# An antibody Fv against a DUF3253 domain-containing protein

The starting design is an antibody Fv whose heavy and light chains sit on neighbouring patches of a DUF3253 domain-containing protein from Methylovirgula sp. 4M-Z18. All structures and outcomes here are computed, not measured. Numbering runs sequentially along each chain.

Target: MDDILIAMCADVGAEKTIDPIAAAKAAGEARGGDELAWRSLLTEVRQTAVGLARQGKLVIYRKGKPADPDDFRGVYRIGLPRSE

Starting design: VH: QVQLTESGPGLVAPSQSLSITCTVSGFSLTSSMIHWVRQPPGKGLEWLVVIYQNGEKSYNSALKSRLSISKDNSKSQVFLKMNSLQTDDTAMYYCARGVNMDYWGQGTTLTVSS VL: DIELTQSPATLSVTPGDSVSLSCRASQSVFKVLHWYQQKSHESPRLLIKYATTLVSGIPSRFSGSGSGTDFTLSINSVETEDFGMYFCQQDLSSVYTFGGGTKLEIK

Predicted complex (target, then binder):
Amino acid sequence: MDDILIAMCADVGAEKTIDPIAAAKAAGEARGGDELAWRSLLTEVRQTAVGLARQGKLVIYRKGKPADPDDFRGVYRIGLPRSE
Amino acid sequence: QVQLTESGPGLVAPSQSLSITCTVSGFSLTSSMIHWVRQPPGKGLEWLVVIYQNGEKSYNSALKSRLSISKDNSKSQVFLKMNSLQTDDTAMYYCARGVNMDYWGQGTTLTVSS
Amino acid sequence: DIELTQSPATLSVTPGDSVSLSCRASQSVFKVLHWYQQKSHESPRLLIKYATTLVSGIPSRFSGSGSGTDFTLSINSVETEDFGMYFCQQDLSSVYTFGGGTKLEIK
């Protein structure tokens, strides 16, 4: 899961972010699941994104701004750390 | 202004332990990770270890049994320890900031000589 | 661990030549590959991040390309300050690795 999130974020670049649903779909496909397997992976995507954000490898974004990985709710996106 | 500065013993006998410190300024250790990287004379770069901003760690697989890393966020210091030094541990030791290693210290030379 | 193989080991050129440096990964690192320059008696300096993104303040004669296992650093019209060592590095996995380096030297 870590590698998938990092690779997808790197692919879109630091100015863009990825949707957790897109990440779950990519992980479900990589694991050979059917087209609905991603629904069960959304919790793992969130937990993985939080872990990587706590390390500083990725950032959780809400409404275009970095969010605290230990204290956020609702719709979120995942992206690379930005210099500024 | 972002700065990293390494300090260490310079010369150490074989079988002893290395202790080196990376002192940082211009950023917080709670918002950036720190890597240690070494370079033997005339050779390439070898990644050693990272301490993440939350204190989690990852190690070079071949050196893991001899390495430890810690930090003191309030003192802006990161500490590297390497046990059981041998002559082939002679190198320049650098600390570097961030996932992309965008800032590097000047390095500190370690010579392991009997 | 992901191994990175750089070639050539040494590249001798005249200022004004254009050159390409190769980095090959033992398995796909996607675009999670970075390039560093190290001049004699200096610390490494980040040039390119994520295979293709030029770092602010780096001259535009530097560019990066590639994805997966094959990556290239290109220097269009080498200048005298460009001579030194060049390293690639991956951070896709939790174990970070550097390539062995390419020395760019004056012919």

Heavy-chain Met33, Tyr52, Gln53, Asn54 and Glu56 surround target Ala53 to Lys57, where a helix runs into a loop. Light-chain Phe30, Val32 and Leu92 rest on target Asp3, Ile6 and Ala7 in the first helix, while light-chain Tyr50 covers target Ala10 and Leu80.

## Heavy-chain methionine 33 to isoleucine and glutamine 53 to isoleucine

In prediction, this variant behaves as a binder equivalent to the starting design, which is retained. Met33 lies against target Gly56 and Lys57, whereas the shorter Ile33 only grazes Gln55 and Gly56. Ile53 gives up a hydrogen bond to the target Ala53 backbone but keeps its packing and its backbone bond with target Gln55, which needs no particular side chain.

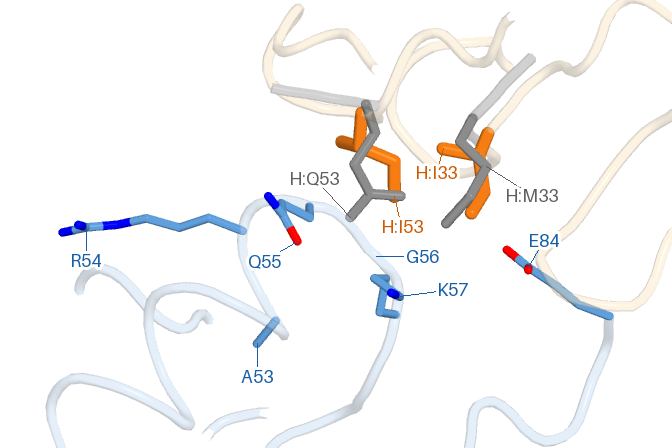
Heavy-chain Gln53 to isoleucine and Met33 to isoleucine beside target Ala53 to Lys57, with old side chains gray, new ones orange and target residues blue. The close-ups each come from a single predicted structure, whose polar contacts are dashed; only those that persist from model to model count as bonds in the text.

## Heavy-chain aspartate 102 to threonine

This change seems to help predicted binding and is carried forward. Asp102 has no steady target contact, while Thr102 brushes target Glu84. Removing a negative charge near that glutamate may relieve repulsion.

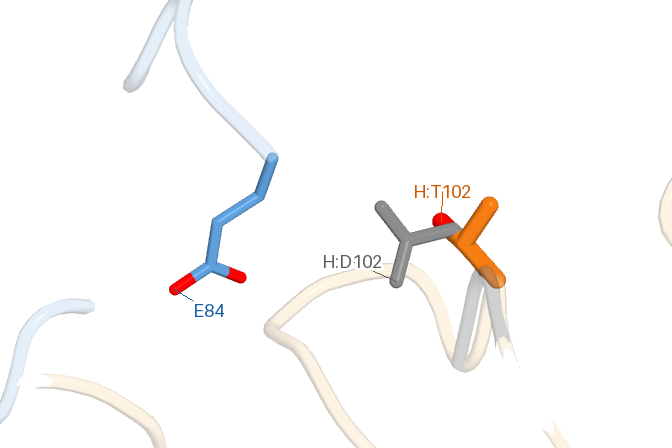
Heavy-chain Asp102 to threonine, with target Glu84.

## Heavy-chain valine 99 to histidine, light-chain valine 32 to isoleucine and leucine 92 to arginine

Against the best design so far, this variant is predicted to be far weaker. It yields no reliable binding mode and is dropped. Before replacement, Val99 hydrogen-bonds through its backbone to target Glu84, Val32 meets target Ile6, and Leu92 meets target Asp3 and Ala7. All the new side chains are larger, so crowding is plausible.

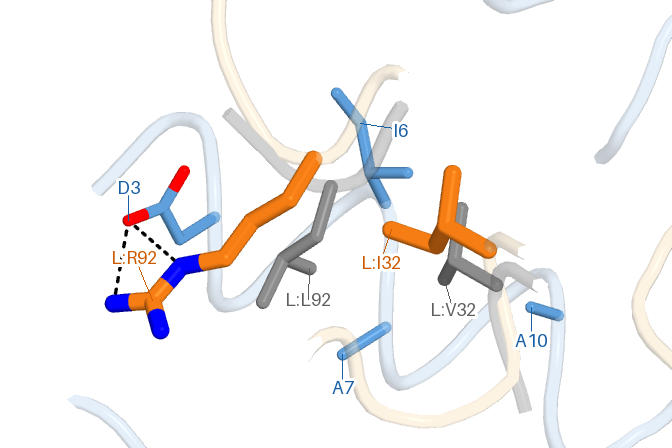
Light-chain Leu92 to arginine and Val32 to isoleucine, with target Asp3, Ile6, Ala7 and Ala10.

## Light-chain phenylalanine 30 to leucine and tyrosine 96 to histidine

This pair is a large predicted loss for binding and is discarded. Phe30 covers target Ala7, and Tyr96 just reaches target Lys57. The variant cannot be placed on the target with confidence, and it does not separate the two replacements.

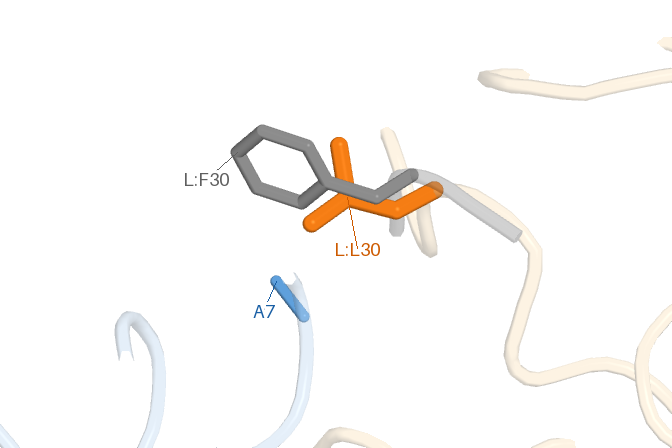
Light-chain Phe30 to leucine, with target Ala7.

## Heavy-chain asparagine 54 to aspartate and light-chain tyrosine 50 to threonine

Together these sharply lower predicted affinity, leaving no dependable complex, and neither is kept. Asn54 lies against target Arg54, where an aspartate might seem welcome. Threonine, however, is probably too short to span target Ala10 and Leu80 as Tyr50 does. Either replacement could be responsible.

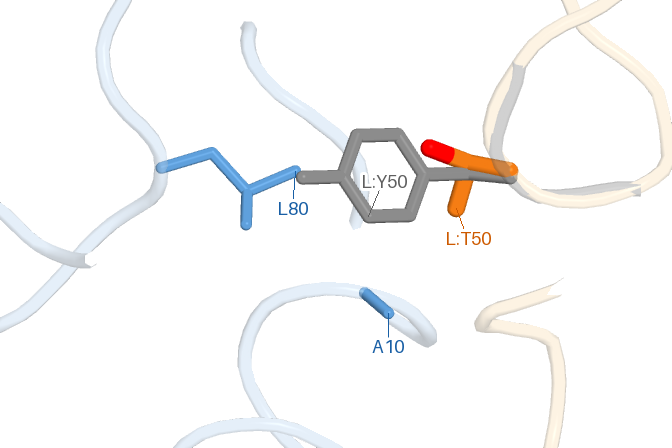
Light-chain Tyr50 to threonine, overlaid on the earlier pose, with target Ala10 and Leu80.

## Light-chain tyrosine 50 to arginine and serine 93 to threonine

The prediction is that this pair greatly reduces binding, so it is set aside. No convincing placement emerges. Ser93 only skims target Lys57, whereas Tyr50 covers nonpolar target Ala10 and Leu80. A flexible, charged arginine is probably a poor substitute for that ring, though its effect is not isolated.

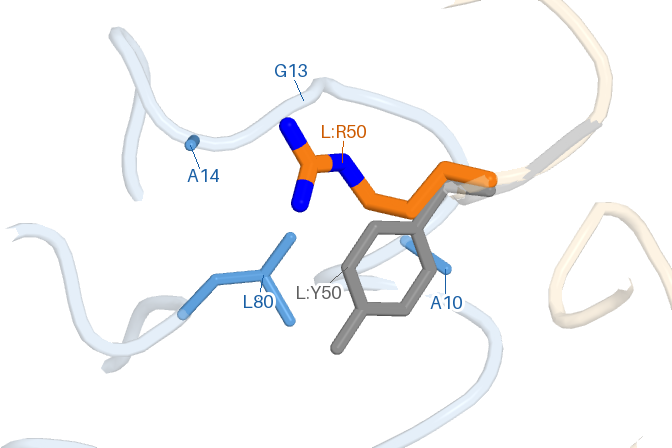
Light-chain Tyr50 to arginine, overlaid on the earlier pose, with target Ala10, Gly13, Ala14 and Leu80.

## Heavy-chain glutamate 56 to phenylalanine and glycine 98 to aspartate, light-chain aspartate 91 to isoleucine

This variant behaves as a severely compromised binder in the model, with no settled position, and is dropped. Phenylalanine cannot reproduce the hydrogen bond from Glu56 to target Gln55, and Asp98 adds negative charge where glycine grazes target Glu84. Asp91 contributes a backbone bond to target Lys57 beforehand. The blame cannot be apportioned.

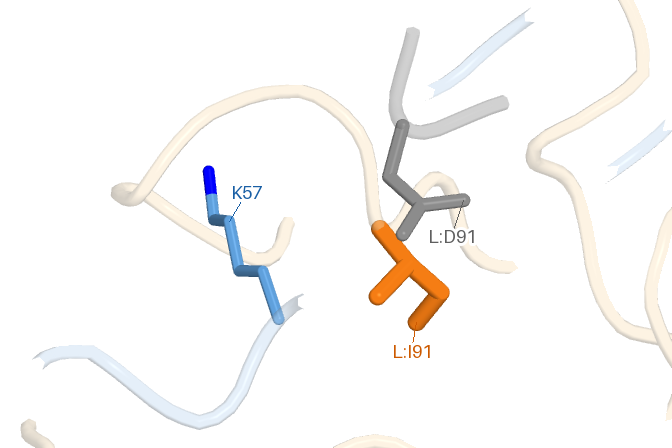
Light-chain Asp91 to isoleucine, with target Lys57.

## Heavy-chain tyrosine 103 to arginine and light-chain tyrosine 96 to valine

These changes seem to help predicted binding, and both are carried forward. Position 103 has no steady target contact before or after, and Val96 loses the tyrosine's faint touch on target Lys57. Light-chain Leu92 picks up target Ile6, while light-chain Asp91 loses its backbone bond to Lys57. These contacts do not clearly explain the gain.

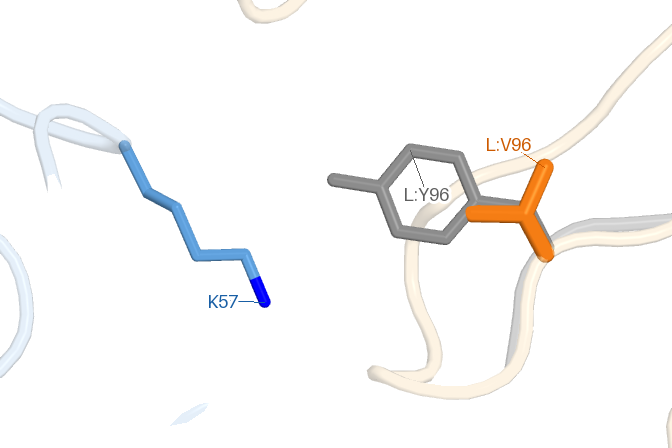
Light-chain Tyr96 to valine, with target Lys57.

## Heavy-chain asparagine 54 to arginine, light-chain phenylalanine 30 to methionine and leucine 92 to proline

Predicted binding is much weaker than for the best design so far, which stands. Asn54 fits against target Arg54 and Gln55; the new arginine forms a salt bridge with target Asp70 but sits close to the like charge of target Arg54. Met30 spreads from target Ala7 onto Asp3 and Ile4, while Pro92 loses target Ile6 and hardly reaches Asp3. Light-chain Lys31 gains a salt bridge to target Asp11, yet repulsion and lost packing may outweigh the additions.

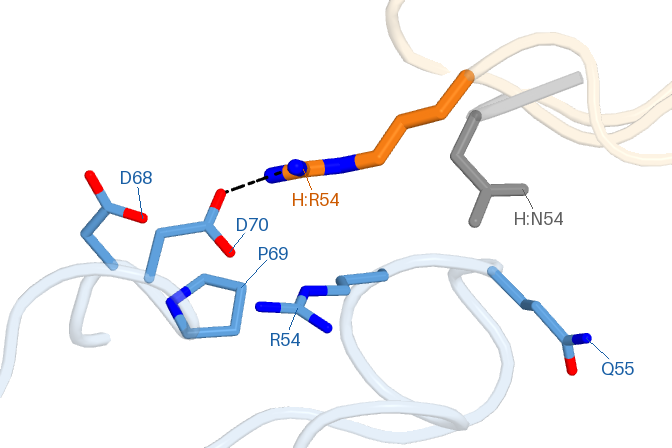
Heavy-chain Asn54 to arginine, with target Arg54, Gln55, Asp68, Pro69 and Asp70.

## Heavy-chain asparagine 54 to tyrosine

This replacement is a large loss for computed binding and is not kept. Tyr54 still meets target Arg54 and adds a hydrogen bond to target Asp70, but leaves Gln55. Despite some new contacts nearby, heavy-chain Met33 stops packing against target Lys57, and heavy-chain Gln53 against target Gln55 and Gly56. The bulky ring may unsettle its neighbours.

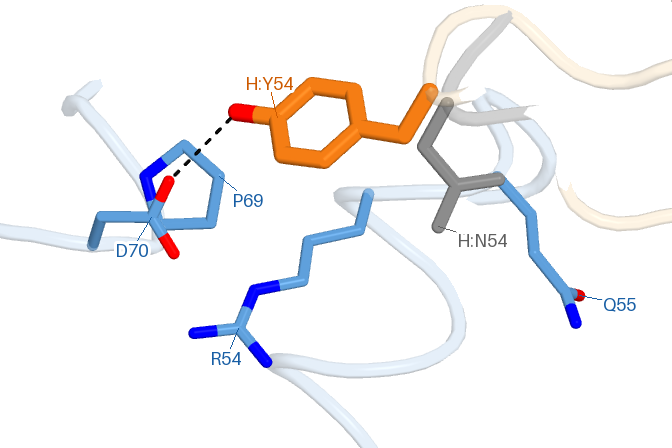
Heavy-chain Asn54 to tyrosine, with target Arg54, Gln55, Pro69 and Asp70.

## Heavy-chain tyrosine 52 to glutamine

This replacement lowers predicted affinity steeply and is rejected. Tyr52 lies against target Gln55 and Lys57; with glutamine, no trustworthy complex appears. The ring probably offers those long side chains a broad surface that an amide cannot.

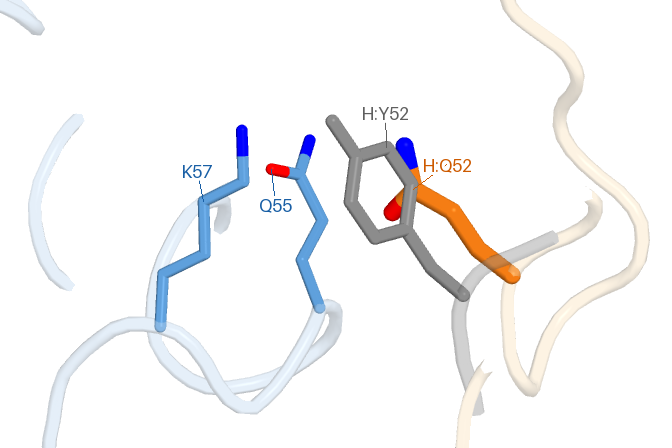
Heavy-chain Tyr52 to glutamine, with target Gln55 and Lys57.

## Heavy-chain tyrosine 52 to lysine and arginine 97 to tryptophan, light-chain leucine 92 to phenylalanine

The predicted call is greatly reduced binding, with no reliable placement, and the variant is dropped. Lys52 removes the ring again and puts positive charge near target Lys57. Trp97 replaces an arginine that grazes target Glu84, and Phe92 adds bulk where leucine meets target Asp3 and Ile6. Losing Tyr52 may be enough.

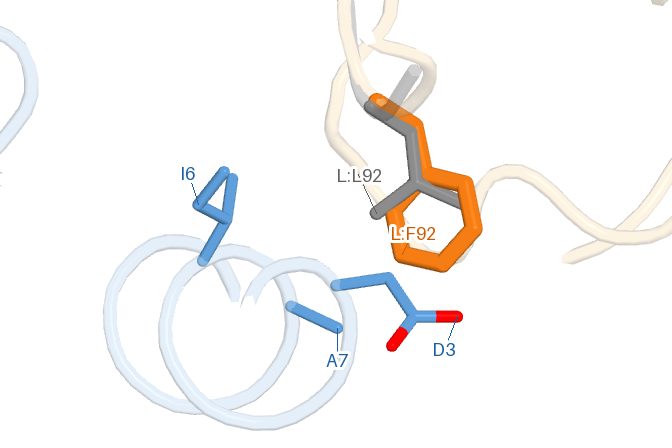
Light-chain Leu92 to phenylalanine, overlaid on the earlier pose, with target Asp3, Ile6 and Ala7.

## Light-chain phenylalanine 30 to leucine

This variant behaves as a much poorer binder in prediction and is discarded. Leucine rests on target Ala7 just as phenylalanine does, so the contacts do not explain the loss. A flat ring may cover the small alanine better.

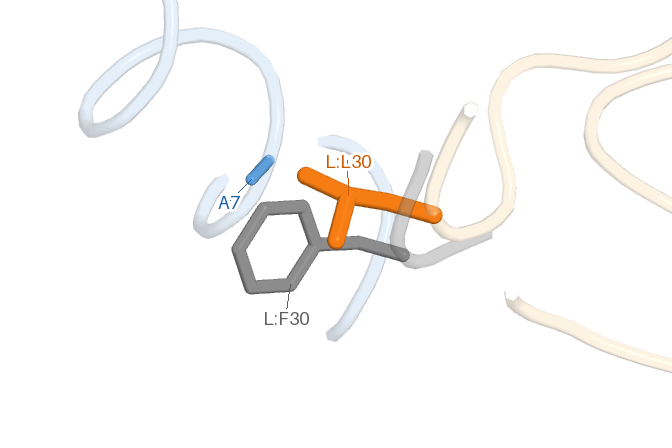
Light-chain Phe30 to leucine, with target Ala7.

## Heavy-chain glutamine 53 to arginine and threonine 102 to serine, light-chain aspartate 91 to glycine

This combination seems to help predicted binding and is carried forward. Arg53 keeps the packing against target Gln55 and Gly56 and restores the backbone bond with Gln55, which Gln53 has lost by this stage. Ser102 only brushes target Glu84, where Thr102 now packs and hydrogen-bonds. Neither Asp91 nor Gly91 steadily contacts the target. No single replacement can be credited.

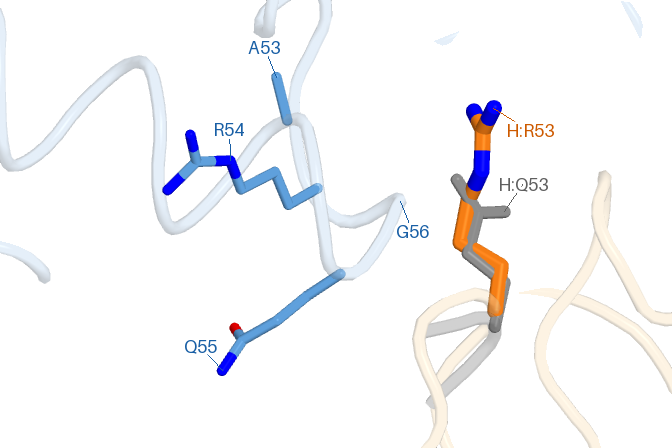
Heavy-chain Gln53 to arginine, with target Ala53 to Gly56.

## Heavy-chain serine 31 to asparagine and tyrosine 52 to serine, light-chain valine 32 to leucine

Compared with the best design so far, this variant is predicted to be far weaker; it finds no confident binding mode and is dropped. Serine is too small to match Tyr52, which packs against target Gln55 and Lys57 and now hydrogen-bonds to Lys57. Ser31 only skims target Glu84, and Val32 meets target Ile6, so those replacements may also contribute.

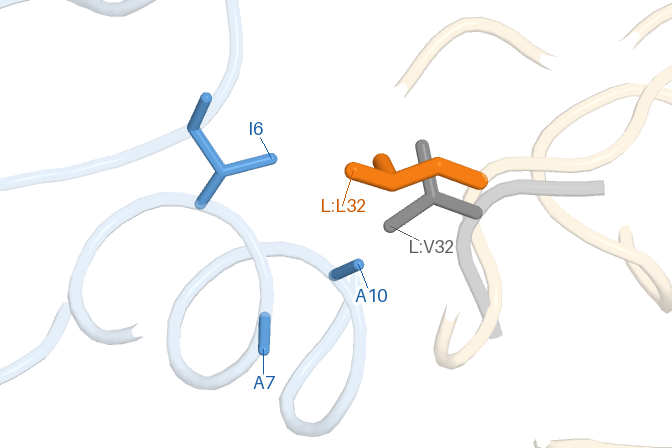
Light-chain Val32 to leucine, with target Ile6, Ala7 and Ala10.

## The resulting design

The best design overall carries heavy-chain Arg53, Ser102 and Arg103 with light-chain Gly91 and Val96. It is predicted to bind far better than the starting design, with a confidently modelled interface.

Final design: VH: QVQLTESGPGLVAPSQSLSITCTVSGFSLTSSMIHWVRQPPGKGLEWLVVIYRNGEKSYNSALKSRLSISKDNSKSQVFLKMNSLQTDDTAMYYCARGVNMSRWGQGTTLTVSS VL: DIELTQSPATLSVTPGDSVSLSCRASQSVFKVLHWYQQKSHESPRLLIKYATTLVSGIPSRFSGSGSGTDFTLSINSVETEDFGMYFCQQGLSSVVTFGGGTKLEIK

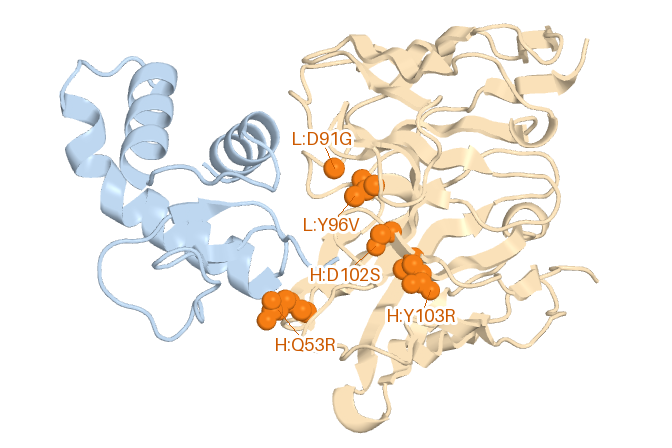
The final complex, with the target pale blue, the binder pale orange and side chains that differ from the start as orange spheres.

## What this target wants from a binder

Around target Arg54 to Lys57, the predictions favor a tyrosine ring at heavy-chain 52 and a compact, neutral asparagine at 54, supported by Met33 and hydrogen-bonding Glu56. Heavy-chain 53 is more tolerant: glutamine, isoleucine and arginine can all make the backbone bond with target Gln55.

On the first helix, they favor aromatic light-chain Phe30 over target Ala7. Light-chain Tyr50 over target Ala10 and Leu80, and the modest aliphatic Val32 and Leu92 beside target Ile6, also look worth keeping, although they are only replaced in combinations.

Near target Glu84, which bonds to the heavy-chain Val99 backbone, they favor a small, neutral residue at heavy-chain 102 over aspartate. They argue against removing the interface rings, and against reaching for target Asp70 with a large side chain at heavy-chain 54.